# Reading the interface of a minibinder for a DUF1795 protein

The surface this binder covers is the face of a beta sheet, together with an adjoining helix and nearby loops, on a DUF1795 domain-containing protein from Micrococcus terreus. The binder has 68 residues in three helices, with helix 1 lying across the sheet.

Target sequence: MSSPTWQVPTDVPGWEPAILGENGVDQLADQDGCQYTATLNPAEPTPGVTDAEATEQLEQGYIWSFDPSQEPQHEQSRAAVRTPEEGTVEVRRVDTAHTDPAGEQYRSVMLLRVLSADSTQLSLLYTCPASTFDQAELDQLLSQTTLLGVEPSDL

Starting binder: MKKTEVVALVQALSVRLYNMSEEEAEEVIEFLRKRVEETPDDELKKLFDKLLEKALKRYEEFKEKLNQ

All the structures and binding effects here are computed, and none has been measured. Each step makes one or more changes to the parent sequence, meaning the best design up to that point, and is compared with it.

## 1. E5Q

On this prediction, E5Q would make binding stronger. The binder's E5, early in helix 1, packs against target Q35 and hydrogen bonds to target Q27 through its backbone. Q5 keeps the packing and now reaches Q27 with its side chain. A neutral amide can both donate and accept hydrogen bonds, which may suit these glutamines better than a carboxylate does.

Other contacts shift too: binder V7 meets target Y106, while binder T4 loses its hydrogen bond to target Q35. E5Q enters the parent sequence.

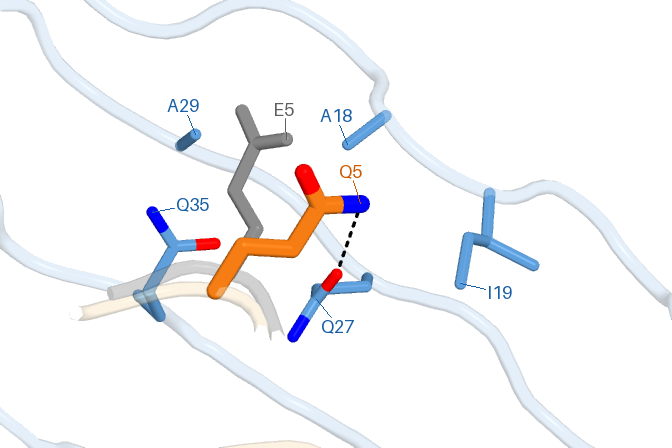
E5Q near target Q27, A29 and Q35, with the old side chain gray, the new one orange and target residues blue. Only one of the repeated predictions is pictured each time, with dashes for its possible hydrogen bonds; a bond that most other predictions lack is treated as absent in the text.

## 2. A8V

With A8V, predicted binding goes down sharply. The binder's A8 rests against target Q35, where helix 1 crosses the sheet. The valine variant has no reliable pose, so its contacts are unknown. A branched side chain may simply be too big for the gap, and valine also favors helices less than alanine does. A8 stays.

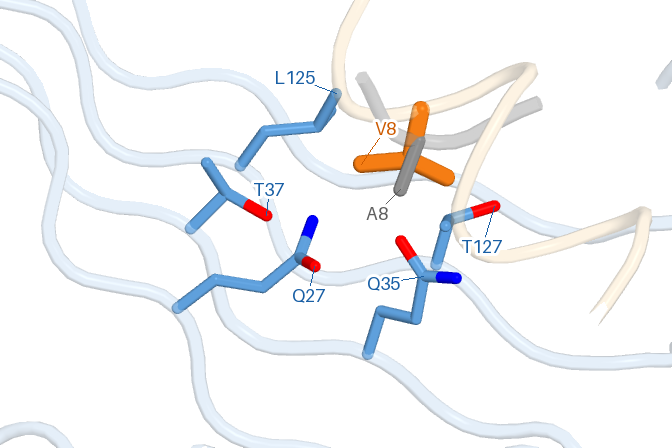
A8V beside target Q35, T37 and L125.

## 3. A8F/Q11P

The predicted affinity for A8F/Q11P is badly compromised. In the parent sequence, binder A8 touches target Q35, while binder Q11 hydrogen bonds to target Y62, S108 and T127 and packs on L125. The variant cannot be placed with confidence. Phenylalanine could crowd the sheet, and proline removes the amide and tends to kink a helix. Either might account for the loss, and neither is kept.

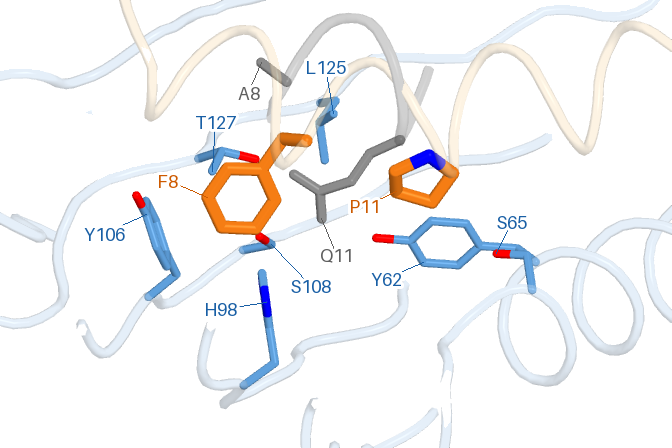
A8F/Q11P laid onto the earlier design's pose, near target Y62, S108, L125 and T127.

## 4. L9I/E24Q

L9I/E24Q leaves the design a weaker binder in the model. Binder L9 packs against target I19, and binder E24, in helix 2, lies on target P42. Both changes look mild, one moving a branch toward the backbone and the other removing a charge. With no dependable pose, the contacts don't explain the drop, and the parent sequence stands.

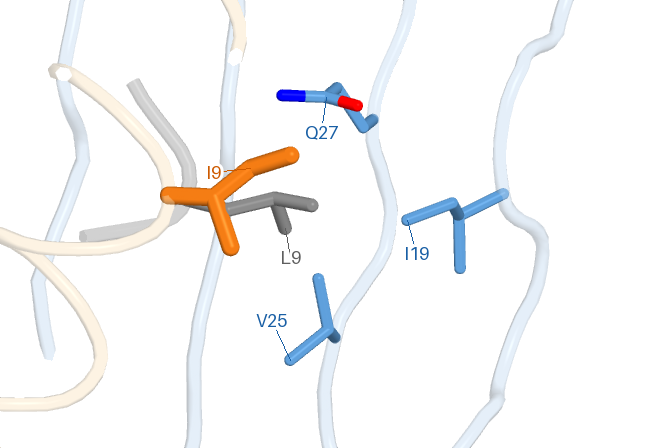
L9I laid onto the earlier design's pose, near target I19, V25 and Q27.

## 5. Q11A/R16K

By this calculation, Q11A/R16K would weaken binding. Alanine cannot make binder Q11's hydrogen bonds and has little reach toward target L125. Binder R16 hydrogen bonds to the backbone of target N23 and packs on N41, and lysine keeps its charge but not its broad guanidinium group. The new pose is uncertain and the two effects can't be separated. Both changes are dropped.

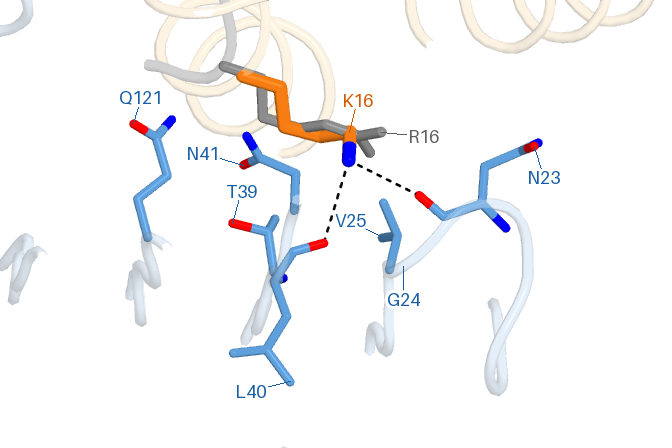
R16K among target N23, V25, T39 and N41.

## 6. L9N/R16Q

What happens to computed binding with L9N/R16Q is that it falls a long way. Asparagine puts a polar group where binder L9 makes a hydrophobic contact with target I19, which is a plausible cost. Glutamine shortens the side chain that reaches from binder position 16 to target N23. No convincing complex emerges to show which matters more, and the pair is set aside.

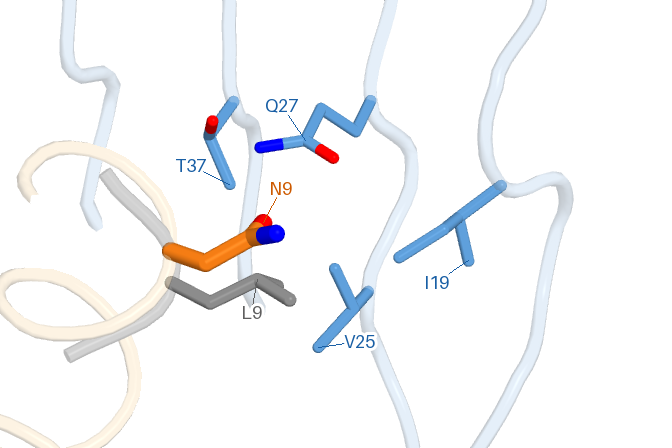
L9N laid onto the earlier design's pose, near target I19, V25 and T37.

## 7. V7M/A8L

Expected affinity for V7M/A8L is reduced. Binder V7 packs on target Y106, and its neighbor A8 on target Q35. Both replacements add bulk between helix 1 and the sheet, and the model finds no secure placement for the variant. Crowding at position 8 would fit step 2, though methionine's share is unknown. The parent sequence is retained.

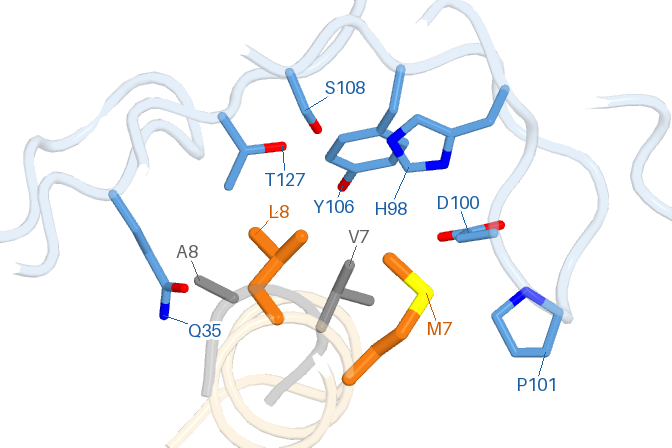
V7M/A8L near target Q35, H98, Y106 and T127.

## 8. T4H/Y18E

T4H/Y18E makes for a weaker predicted binder. These positions sit at opposite ends of helix 1. Binder T4 hydrogen bonds to the backbone of target G33 and packs against G33 and Q35, while binder Y18 lies on target G61 and hydrogen bonds to its backbone. Histidine may be too bulky for the first site, and glutamate lacks a ring to cover the second. The pose is too uncertain to confirm either idea, and neither change carries forward.

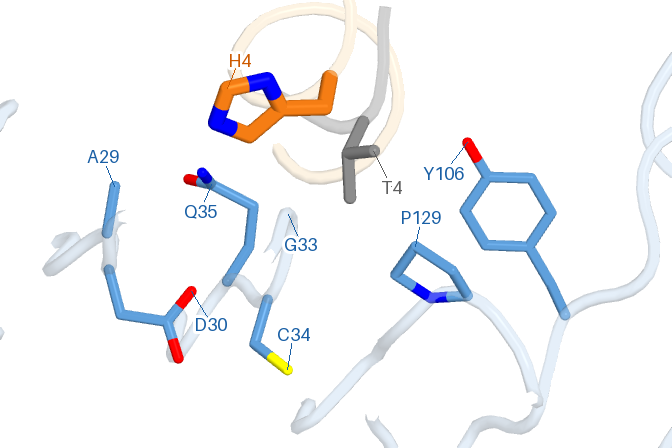
T4H beside target G33, Q35 and Y106.

## 9. N19P/F31W

According to the model, N19P/F31W would make binding weaker. Binder N19, at the end of helix 1, packs on target A43 and Q121 and hydrogen bonds to Q121. Binder F31, in helix 2, only grazes target E22 and N23. Proline gives up the amide and constrains the backbone, while tryptophan needs more room. Without a trustworthy pose, either could be responsible. Both are discarded.

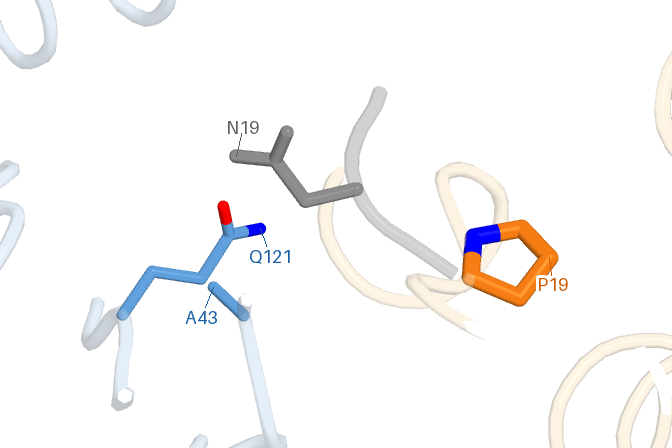
N19P laid onto the earlier design's pose, beside target A43 and Q121.

## 10. Q5R/L13D

Under Q5R/L13D, modelled binding drops steeply. Arginine replaces binder Q5, which sits against target Q27 and Q35, with something longer and charged. Binder L13 has only glancing contact with target V25, but aspartate is a poor helix former and could unsettle the binder itself. The variant has no well-defined pose to distinguish these possibilities, and the parent sequence stays as it is.

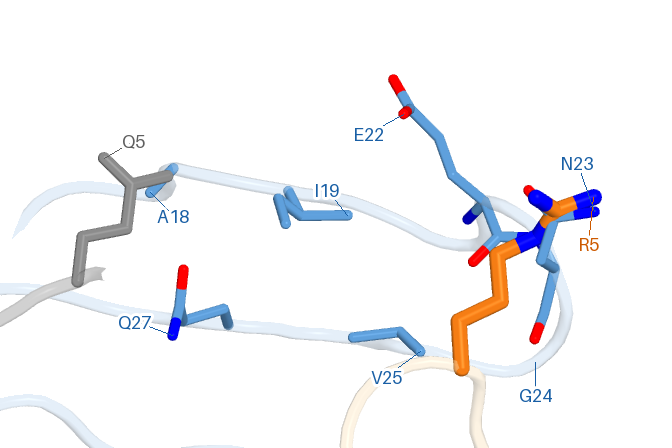
Q5R laid onto the earlier design's pose, with target A18, I19 and Q27.

## 11. V15K

Predicted affinity for V15K is severely compromised. Binder V15 sits in a hydrophobic patch made of target L58, Y62, M110 and L112, where the target's helix meets its sheet, and its backbone hydrogen bonds to target Q121. The lysine variant yields no credible complex. The likely reason is the cost of burying a long, charged side chain among nonpolar ones. V15 remains.

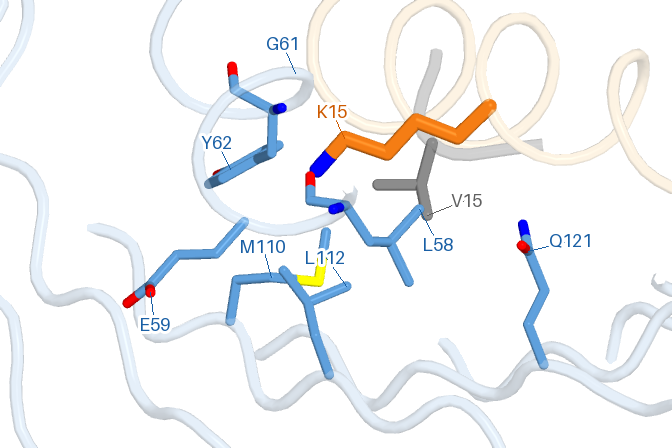
V15K laid onto the earlier design's pose, among target L58, Y62, M110 and L112.

## 12. R16M

R16M leaves the design a much stronger binder in the prediction. Binder R16 hydrogen bonds to the backbone of target N23 and packs on N41. M16 gives up that bond and packs on target V25, T39 and N41. A flexible, nonpolar side chain seems to suit this part of the sheet, with no charge to strip of water. Lysine and glutamine, tried earlier alongside other changes, both have polar tips.

Elsewhere, binder Y18 regains a contact with target L58, and binder E43 no longer sits close to the like-charged target D100. R16M joins E5Q in the parent sequence.

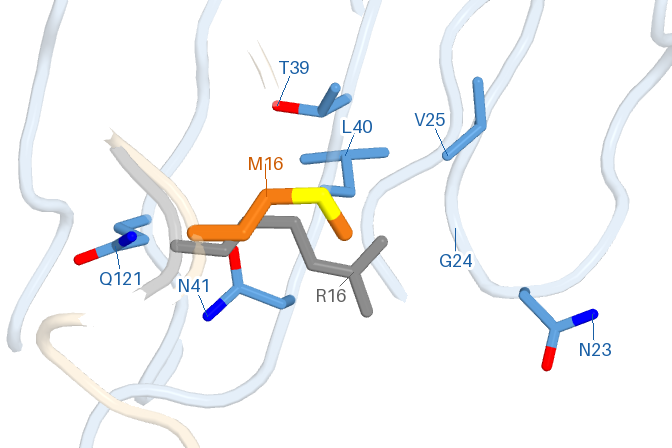
R16M among target N23, V25, T39 and N41.

## 13. Q11M/Y18H

On this prediction, Q11M/Y18H would strengthen binding. Binder M11 loses the glutamine's hydrogen bonds to target Y62, S108 and T127, but keeps L125 and adds packing on F66 and H98. Binder H18 still covers target L58 and G61, without the tyrosine's hydrogen bond to the G61 backbone. Binder T4 also recovers its hydrogen bond to target Q35.

Nonpolar packing may outweigh the lost bonds at position 11, something the short alanine of step 5 could not offer. Neither change is tested alone, so the credit goes to the pair, and both enter the parent sequence.

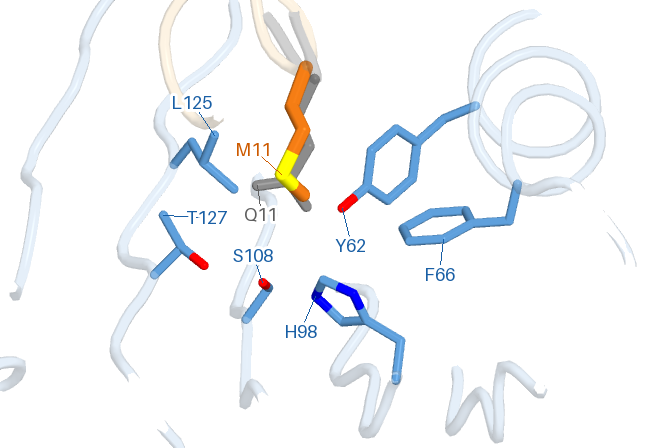
Q11M among target Y62, F66, H98 and L125.

## 14. Q5N/E61V

With Q5N/E61V, computed binding goes down heavily. Binder Q5 now packs on target Q27, A29 and Q35, with a backbone hydrogen bond to Q27. Binder E61, in helix 3, lies against target W64. Asparagine is shorter than glutamine, valine is shorter than glutamate, and both are less favorable in a helix. Lost reach or stability could be the cause, but no firm pose is available to check. The pair is not kept.

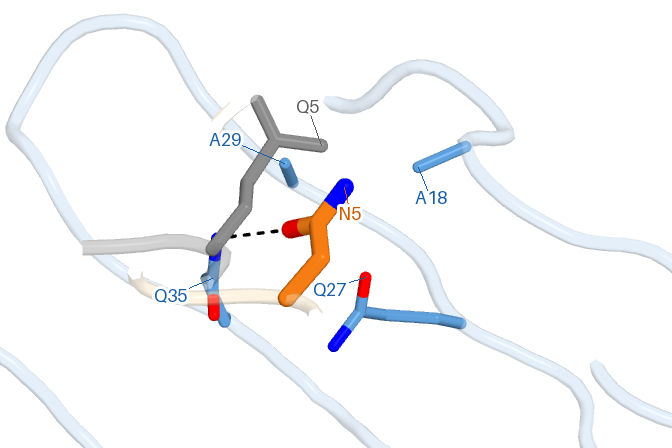
Q5N near target Q27, A29 and Q35.

## 15. F62L

Modelled affinity for F62L is greatly reduced. Binder F62, in helix 3, spreads over Q57, Q60, G61 and W64 of the target's helix, whereas L62 holds no consistent contact with the target. Helix 1 also loses contacts with target Q27 and Q35, while gaining others with Y62, T37 and G24. Leucine is hydrophobic too, so the ring's size and flat shape appear to be what counts. F62 stays.

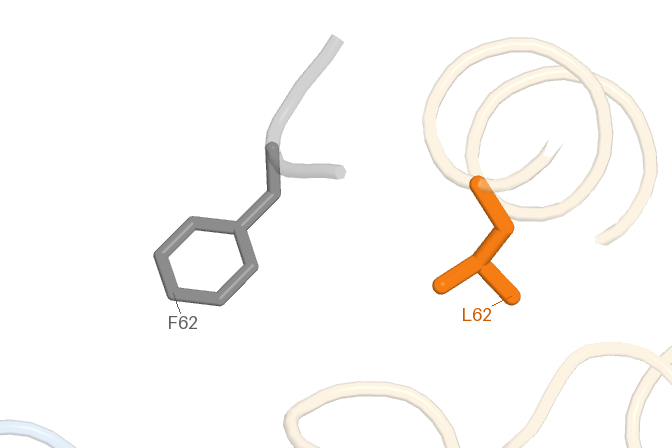
F62L with the old binder laid onto the new pose, and no target residue near enough to be drawn.

## 16. A8L

A8L leaves the design a far weaker predicted binder. Binder A8 still rests on target Q35, and the leucine variant cannot be placed reliably. This time leucine is tested without V7M, although in a later parent sequence. Since leucine forms helices well, size is the simplest explanation that also covers valine and phenylalanine. A8 is retained.

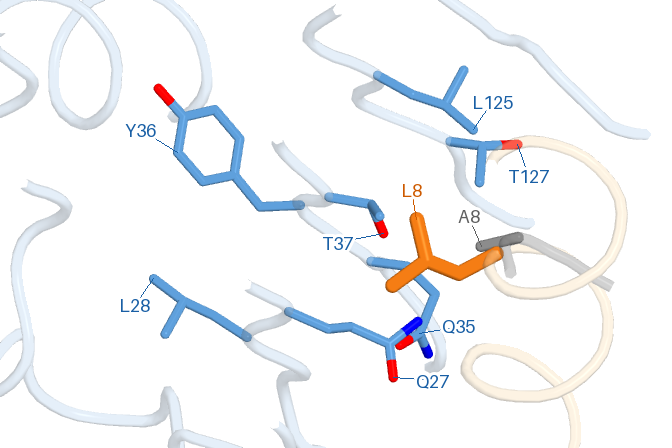
A8L laid onto the earlier design's pose, near target Q35, T37 and L125.

## 17. F31Y

By this calculation, F31Y would make binding much weaker. In the current parent sequence, binder F31 packs on target I19, E22 and N23, and Y31 keeps only N23. Binder Q5 and L9 also lose packing on target Q27, though binder M11 and A12 pick up target Y62 and T37. The added hydroxyl may fit poorly beside I19 and nudge the binder out of position. The change is not adopted.

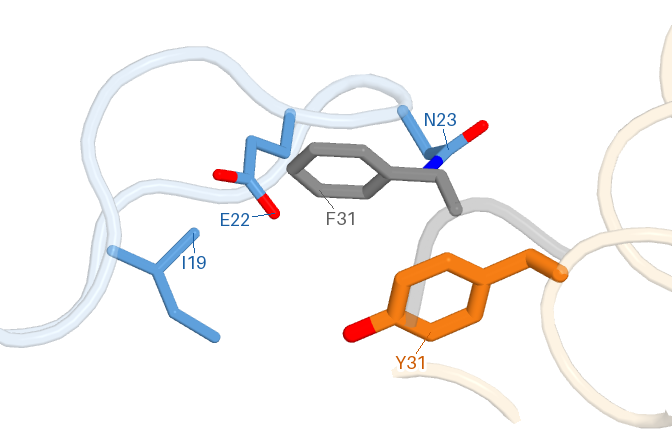
F31Y beside target I19, E22 and N23.

## The best design and what the target favors

The best design comes from step 13 and carries E5Q/Q11M/R16M/Y18H. Its interface is modelled with confidence, and it is predicted to bind far more strongly than the starting binder.

Final binder: MKKTQVVALVMALSVMLHNMSEEEAEEVIEFLRKRVEETPDDELKKLFDKLLEKALKRYEEFKEKLNQ

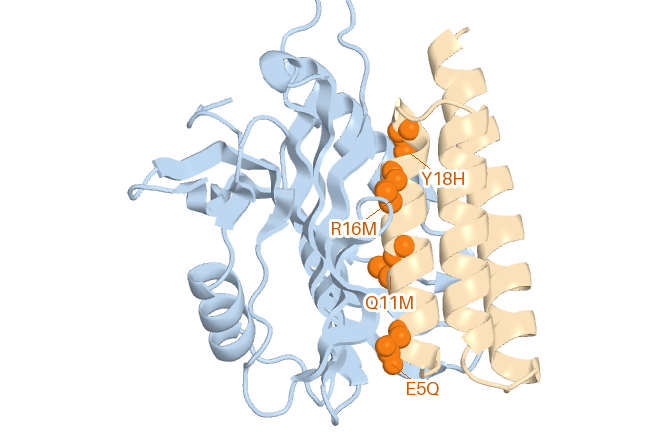
The final complex, with the target pale blue, the binder pale orange and the side chains that differ from the start as orange spheres.

The predictions favor a helix 1 that lies close to the sheet and presents uncharged side chains. On the binder, that means alanine at 8 against target Q35, valine at 15 in the patch around target L58, Y62, M110 and L112, and methionine at 16 over target V25, T39 and N41. Glutamine suits binder position 5, beside target Q27 and Q35. Methionine at 11 and histidine at 18 are supported as a pair. Binder T4, L9 and N19 also make contacts, but their replacements appear only in combinations, so their individual importance is less certain.

The other helices favor phenylalanine at binder position 31, against target I19, and at 62, against the target's helix around W64. The predictions argue against extra bulk at 8, a charge at 15, a hydroxyl on the ring at 31 and loss of the ring at 62. More tentatively, they also disfavor proline in helix 1 and a polar side chain at 9.